The starting design was an antibody Fv modelled against a polymerase beta nucleotidyltransferase domain-containing protein from Myxococcia.

Target sequence: MDLEPARDRILREVSAVAVIYLFGSAARDDLHASSDVDLAFLADRPLDPVARFALQERIAGDLHRDVDLVDLRTASTVMRVQVIVGGQILFERDPAERALFEASALGAYARLNEARRDILEDVRRSGRVHG

Starting Fv: VH: EVQLQQSGPELVQPGASVKISCKTSGYDFIDKLIHWVKQSHGKSLEWIGGIFPLLGVTSYKQSFKDKATLTVDKSSSTAYMELNSLTSEDSAVYYCATSRFDYWGQGTLVTVSA VL: DILLTQSPAILSVSPGERVSFSCRASQSIYNYLHWFQQRINGSPRLLIEYTTRLASGIPSRFSGSGSGTDFTLTINSVESEDIADYYCQQQLGTPRTFGSGTKLEIK

The predicted pose of the binder on its target:
């Protein structure tokens, strides 16, 4: 499948894009004619949610498929890790900048896992039933 | 106030090396890429490469990969560029700049004697 | 590498005139085009980022336009302090590249 139309539209419509990823099952395998396309982008500032949804629908029109478009500036730590671990890079304005983003996201994920561990230990020490 | 202060002019012999410094202040050094740019006399600006201080991750223009080495000293908020095996073609003014190119050092003149 | 071609090499104008600088990219760079001013013996100074975004502290007489491959920097009323070389730069990818520059002279 040719993803150039999607990459091109993101670069035309979103200001200061640093990275674009293809992720999900499409990043690992050839797409079937009706498969959904999972795309993510990182820009200097978050895209307005209404604009992001409108862009998502225009890309879906370009590809003739359902599209899920993720703004990495506002995405959860878990979502960022899912994108960078399993994703394929469609665009990067600077590989060093992307490397910094990925390292920061993985670090945040590691600290998230530490915080969950600490909460469970507090429940164990206090004797309260974990809900 | 963001400032980039570069080391002074260098007059060097062919075949030698030179190390130019770029001391930064007024912003968080760790979080910003530092770019290096060459300007030969009467010519345009040419990007050499950049370095992210936090990880030491570098990007280089291919033609400079064997010529320039970018490093940082986090404790002094200073970026460095070392140029090796100097020739007359390396004579230029060299600039450091912040990641968006919105702040520039004053330039360092390197002159390689014939 | 993305080639940026600036024209003309020299612009000569009188104070108060409107002047435009041209930059053409060898391939689409979307809006990833930035403009710099360099006065004699000075460092480059960012004027415009991402085609139209005026940099902090830059006078409103400066503006940028264009997209894709054709870009323009405009000074709507030239002042004597605007005597300088002007460069475009692309930041779509690495290596970053600059145009050859246009020299502005004031009569």
């Amino acid at each position: 499948m040719d993803l150039e139309p999607a990459r091109d539209r993101i670069l035309r419509e979103v200001s200061a894009v640093a990275v674009i990823y293809l992720f999900g099952s499409a990043a690992r395998d050839d797409l079937h004619a009706s498969s959904d396309v999972d795309l993510a982008f990182l820009a200097d500032r978050p895209l307005d949610p209404v604009a992001r949804f409108a862009l998502q629908e225009r890309i879906a029109g370009d590809l003739h498929r359902d599209v899920d478009l993720v703004d990495l500036r506002t995405a959860s730590t878990v979502m960022r890790v899912q994108v960078i671990v399993g994703g394929q890079i469609l665009f990067e304005r600077d590989p060093a900048e992307r490397a910094l983003f990925e390292a920061s996201a993985l670090g945040a994920y590691a600290r998230l896992n530490e915080a969950r561990r600490d909460i469970l230990e507090d429940v164990r020490r206090s004797g309260r039933v974990h809900g | 106030e963001v400032q980039l202060q570069q080391s002074g002019p260098e007059l060097v012999q062919p075949g030698a090396s030179v190390k130019i410094s770029c001391k930064t202040s007024g912003y968080d050094f760790i979080d910003k890429l530092i770019h290096w740019v060459k300007q030969s006399h009467g010519k345009s600006l040419e990007w050499i490469g950049g370095i992210f201080p936090l990880l030491g991750v570098t990007s280089y223009k291919q033609s400079f990969k064997d010529k320039a080495t970018l490093t940082v000293d986090k404790s002094s908020s200073t970026a460095y560029m070392e140029l090796n095996s100097l020739t007359s073609e390396d004579s230029a003014v060299y600039y450091c700049a912040t990641s968006r190119f919105d702040y520039w050092g004053q330039g360092t003149l390197v002159t390689v004697s014939a | 590498d993305i080639l940026l071609t600036q024209s003309p090499a020299i612009l000569s104008v009188s104070p108060g005139e409107r002047v435009s600088f041209s930059c053409r990219a060898s391939q689409s760079i979307y809006n990833y085009l930035h403009w710099f001013q360099q006065r004699i013996n000075g460092s480059p100074r960012l004027l415009i980022e991402y085609t139209t975004r005026l940099a902090s502290g830059i006078p409103s007489r400066f503006s940028g336009s264009g997209s894709g491959t054709d870009f323009t920097l405009t000074i709507n009323s030239v002042e004597s302090e605007d005597i300088a070389d002007y460069y475009c730069q692309q930041q779509l990818g690495t290596p970053r590249t600059f145009g050859s520059g246009t020299k502005l002279e004031i009569k």

Numbering is sequential along each chain, and binder residues are marked VH or VL. In CDR-H2, VH F52 and L55 rested on target L100, and VH V57 on target A96. In CDR-L1, VL Y30 lay along the helix carrying target D8, L11 and R12, with VL Y32 also against L11. CDR-L2 reached target S15, A16 and R93, while CDR-L3 covered target F91, R93 and D94.

Each variant was built on the incumbent, the best design up to that point. All structures and binding effects here are computed estimates, unconfirmed by experiment.

## Variant 1

Against the target, VH L54F + VL Q91D + VL L92Y + VL T94K made for a far worse predicted binder. VL L92 had rested on target F91 and VL T94 on target D94, while VH L54 and VL Q91 only grazed the target. The variant could not be placed reliably, so its contacts were unknown. Larger side chains may have crowded the site, but no single change could be blamed.

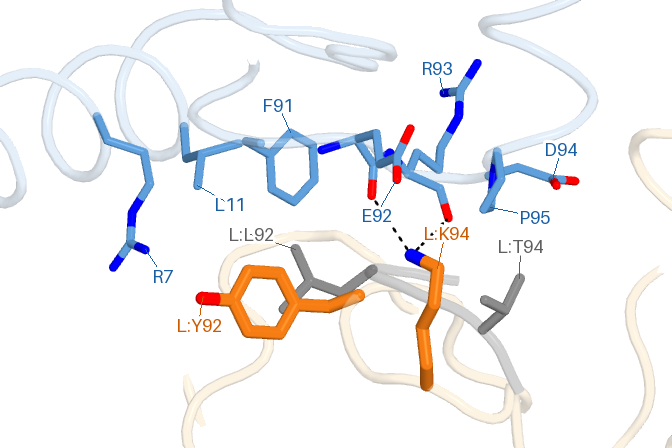
VL T94K and VL L92Y near target F91, R93 and D94, with old side chains gray, new ones orange and target residues blue. Throughout, dashed lines are the polar contacts of just the one model drawn; the text goes by what most predictions agree on, which may be fewer bonds.

## Variant 2

With VH L55I + VL Y32I + VL Y50F, predicted affinity sank far below the incumbent's. VL Y32 had hydrogen-bonded to the backbone of target V17, and VL Y50 to target R93. Neither replacement could make such a bond, and VH L55I reshaped a side chain touching target L100. Lost polar anchoring was a plausible cause, though no dependable pose emerged.

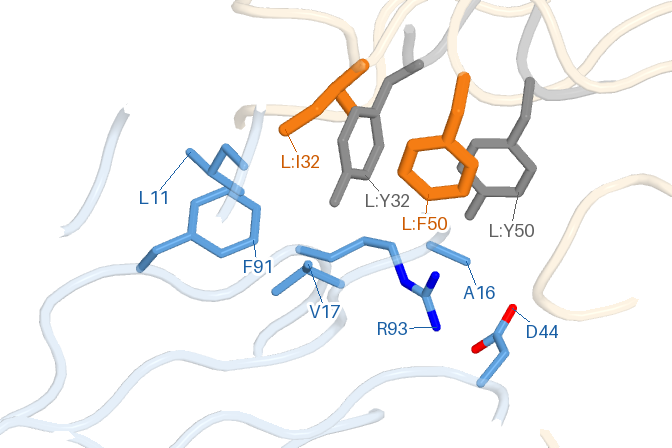
VL Y32I and VL Y50F near target L11, A16, V17 and R93.

## Variant 3

The VH V57L + VL Y30D + VL Y50K variant was expected to bind far less tightly than the incumbent. VH V57 had touched target A96, and the other changes traded aromatic rings for charges. An aspartate near target D8 and a lysine near target R93 could both have been repelled, but the placement was too uncertain to tell.

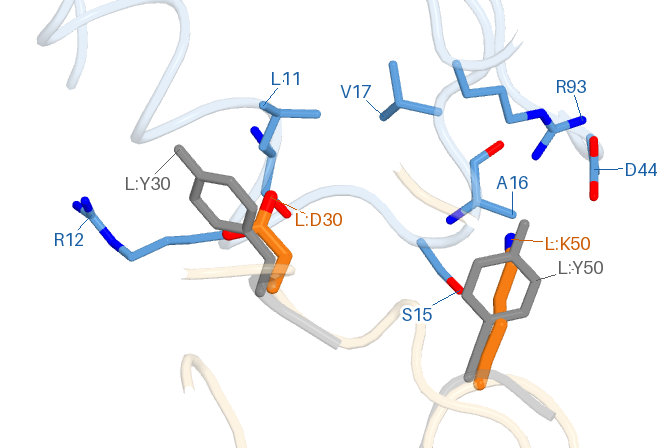
VL Y30D and VL Y50K, laid onto the earlier design's pose, near target L11, R12, A16 and R93.

## Variant 4

For VH K32H + VH F52Y + VH V57I, predicted binding improved. VH Y52 kept the phenylalanine's contact with target L100 and added A96 and E97. VH I57 extended from target A96 to A99 and L100, while VH position 32 had no stable contact before or after. Fuller coverage of this largely nonpolar helical patch probably outweighed the loss of a salt bridge between VL R96 and target D94. All three changes were carried forward.

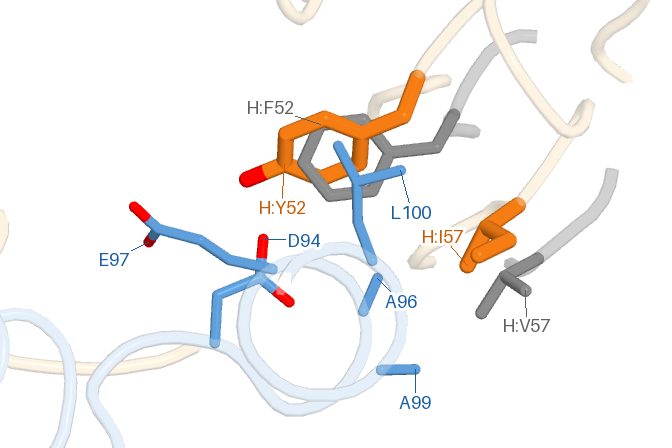
VH F52Y and VH V57I beside target A96, E97, A99 and L100.

## Variant 5

VL Y32K was predicted to be favorable for binding. The tyrosine had touched target L11 and A16 and bonded to the V17 backbone. The lysine instead bonded to the backbone of target L11, V14 and S15, and lay against L11 and S15. Backbone carbonyls exposed where a helix ends suit an ammonium group, which probably explained the gain. VL N31 also gained a hydrogen bond to target S15, and VL Y50 settled against that serine. The change was kept.

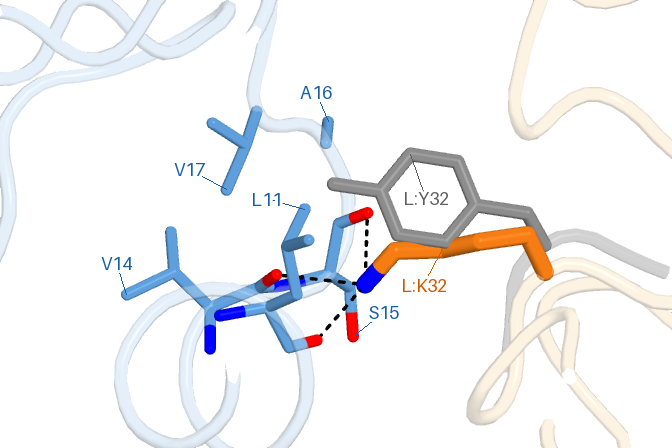
VL Y32K among target L11, V14, S15, A16 and V17.

## Variant 6

VH T58M + VH S59E + VL Y30H made for a far worse binder in the prediction. VH T58 had been peripheral, but in the incumbent VH S59 hydrogen-bonded to target D94, where a glutamate risked repulsion. VL Y30H also shrank the ring covering target D8, L11 and R12. Without a trustworthy pose, either explanation remained tentative.

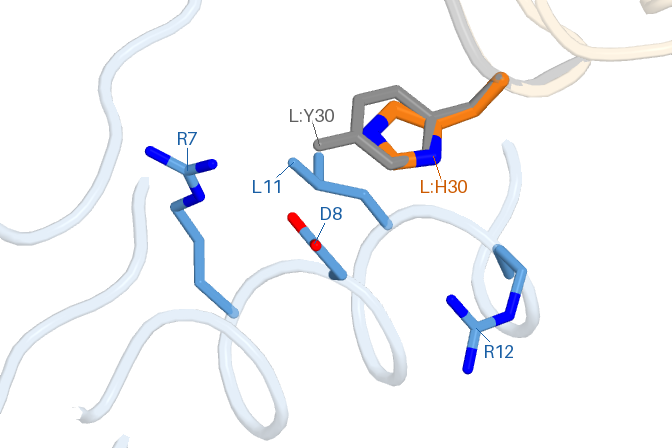
VL Y30H, laid onto the earlier design's pose, near target D8, L11 and R12.

## Variant 7

With VH Y52G + VL N31P + VL K32H + VL L92I, computed affinity fell far below the incumbent's. Glycine removed a side chain that had bonded to target D94 and covered A96, E97 and L100. The VL changes replaced the partners of target S15, the neighboring backbone and F91. Disturbing so much at once may explain why no credible pose was found.

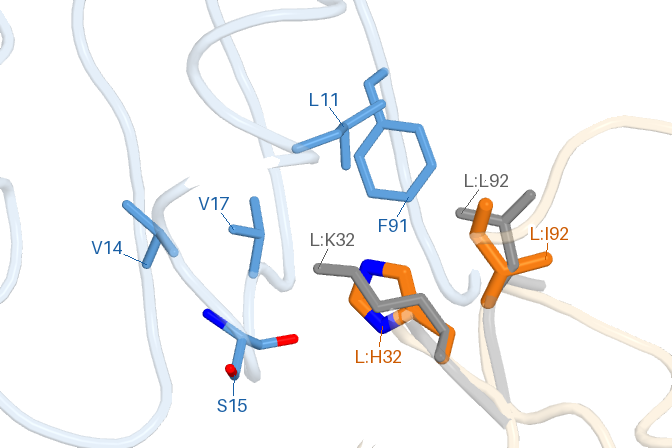
VL K32H and VL L92I, laid onto the earlier design's pose, near target L11, V14, S15 and F91.

## Variant 8

The VH D31E variant was expected to bind about as well as the incumbent. Neither acid made lasting contact with the target from this CDR-H1 position, so the extra length presumably had nothing to act on. The change was not kept.

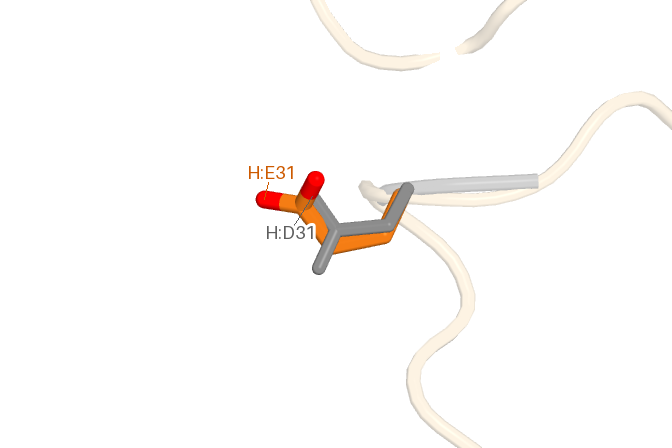
VH D31E, with no target residue close enough to be drawn.

## Variant 9

For VL Y50Q, predicted binding deteriorated. The tyrosine had covered target S15 and A16, whereas glutamine reached only S15. VL N31 also lost its bond to target S15, and VL K32 lost both its contact with target L11 and its bond to the S15 backbone. This suggested that the ring helped hold the neighboring CDR-L1 residues in position.

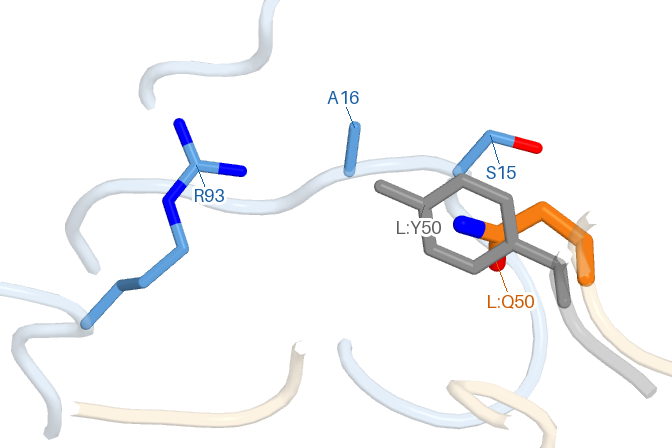
VL Y50Q near target S15, A16 and R93.

## Variant 10

VH S99K + VL R53K + VL G93V + VL R96Y was favorable for predicted binding. In CDR-H3, VH K99 formed a salt bridge with target D44 where serine had made no stable contact, although it also approached the positive target R93. VL Y96 lay against R93, replacing an arginine whose like charge had been close to it. VL V93 reached target F91, which glycine had not, and VL K53 gave up a marginal contact with target S15. Better charge matching and added nonpolar contact may both have helped, but their shares could not be separated. All four changes were carried forward.

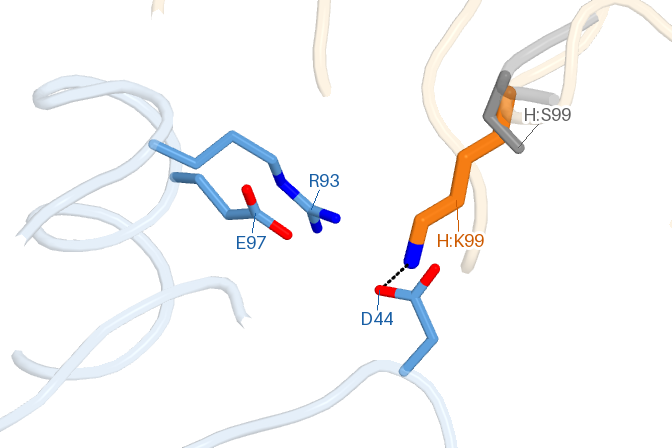
VH S99K near target D44, R93 and E97.

## Variant 11

Against the target, VL N31D left the binder essentially unchanged in predicted strength. Aspartate kept the hydrogen bond to target S15 and also leaned against it. Either side chain can accept a bond from serine, which may explain the tolerance. The incumbent retained asparagine.

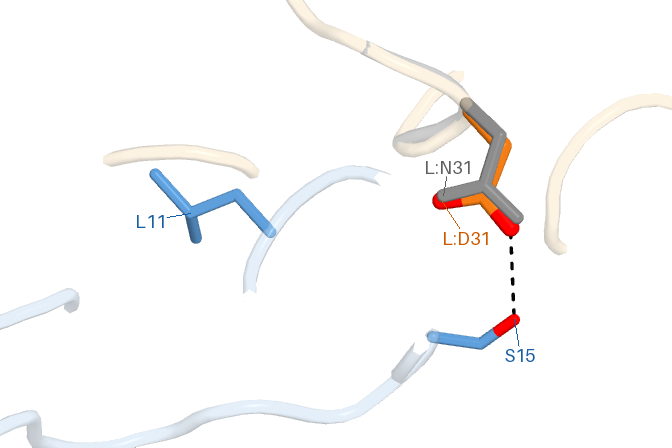
VL N31D near target L11 and S15.

## Variant 12

The VL Y30F variant's predicted affinity stayed about level with the incumbent's. Phenylalanine lost the hydrogen bond to target D8 but still covered D8, L11 and R12, implying that the ring mattered more than its hydroxyl. Tyrosine stayed.

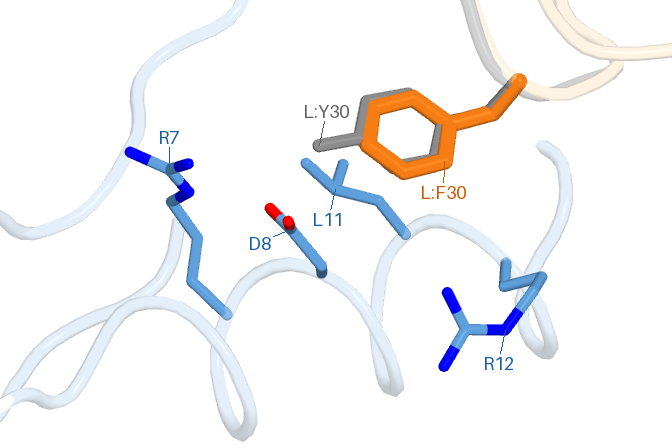
VL Y30F against target D8, L11 and R12.

## Variant 13

The VH S59D + VL Y50L + VL Y96F variant was expected to bind less tightly than the incumbent. VH D59 replaced a hydrogen bond to target D94 with a close approach of like charges. VL L50 left target A16 and only brushed S15, while VL N31 lost its bond to S15 and VL K32 no longer lay against it. VL F96 still met target R93, and VH I57 gained contact with target A99. Repulsion and the loosened hold around S15 were the likelier causes.

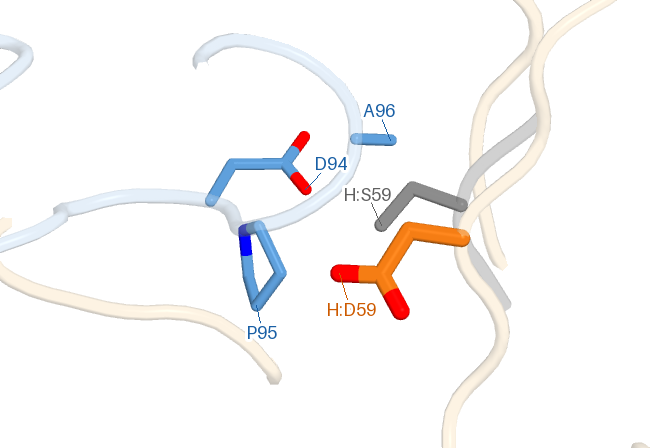
VH S59D near target D94, P95 and A96.

## Variant 14

For VL K32R + VL Y50Q + VL L92D, modelled binding deteriorated. VL R32 kept the backbone bonds to target L11 and V14 but lost S15, as did VL N31. VL Q50 merely skimmed target S15 and A16, and VL D92 largely abandoned the leucine's nonpolar contact with target F91. Since VL Y50Q alone had lowered predicted binding, the arginine could not be judged separately.

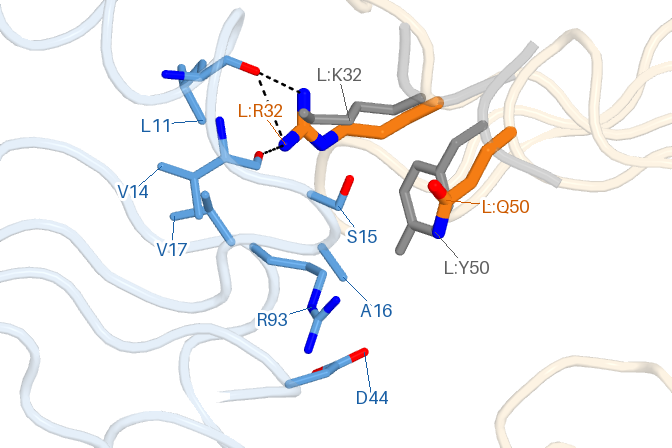
VL K32R and VL Y50Q near target L11, V14, S15 and A16.

## The final design

Variant 10 was the best overall, with a confidently modelled interface and far better predicted binding than the start. It carried VH K32H + VH F52Y + VH V57I + VH S99K + VL Y32K + VL R53K + VL G93V + VL R96Y.

Final Fv: VH: EVQLQQSGPELVQPGASVKISCKTSGYDFIDHLIHWVKQSHGKSLEWIGGIYPLLGITSYKQSFKDKATLTVDKSSSTAYMELNSLTSEDSAVYYCATKRFDYWGQGTLVTVSA VL: DILLTQSPAILSVSPGERVSFSCRASQSIYNKLHWFQQRINGSPRLLIEYTTKLASGIPSRFSGSGSGTDFTLTINSVESEDIADYYCQQQLVTPYTFGSGTKLEIK

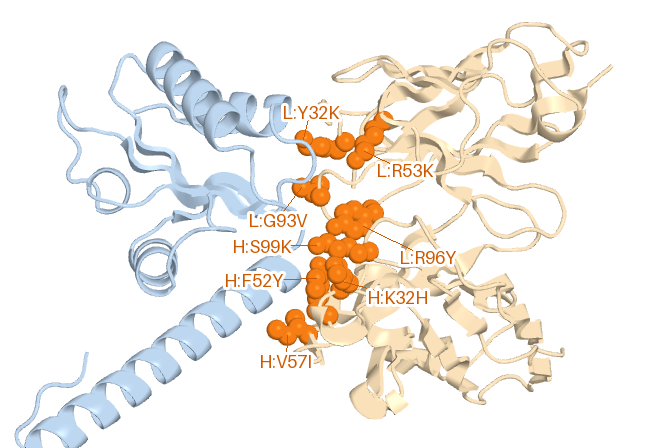
The whole final complex, with the target pale blue, the binder pale orange and side chains that differ from the start as orange spheres.

The predictions favored lysine at VL 32 to engage the backbone of target L11, V14 and S15, supported by tyrosine at VL 50. These preferences had the clearest evidence, coming from single changes. Nearby, either tyrosine or phenylalanine served at VL 30, and either asparagine or aspartate at VL 31.

From grouped changes, the predictions favored VH Y52 and I57, alongside VH L54 and L55, over the target A96–L100 patch. They also favored nonpolar VL L92 and V93 against target F91, an uncharged ring at VL 96 against target R93, lysine at VH 99 for target D44, and small polar VH S59 and VL T94 beside target D94. They argued against giving up the VL 50 tyrosine and, less conclusively, against acids at VH 59 or VL 92 and the loss of the six-membered rings at VL 30 or VH 52.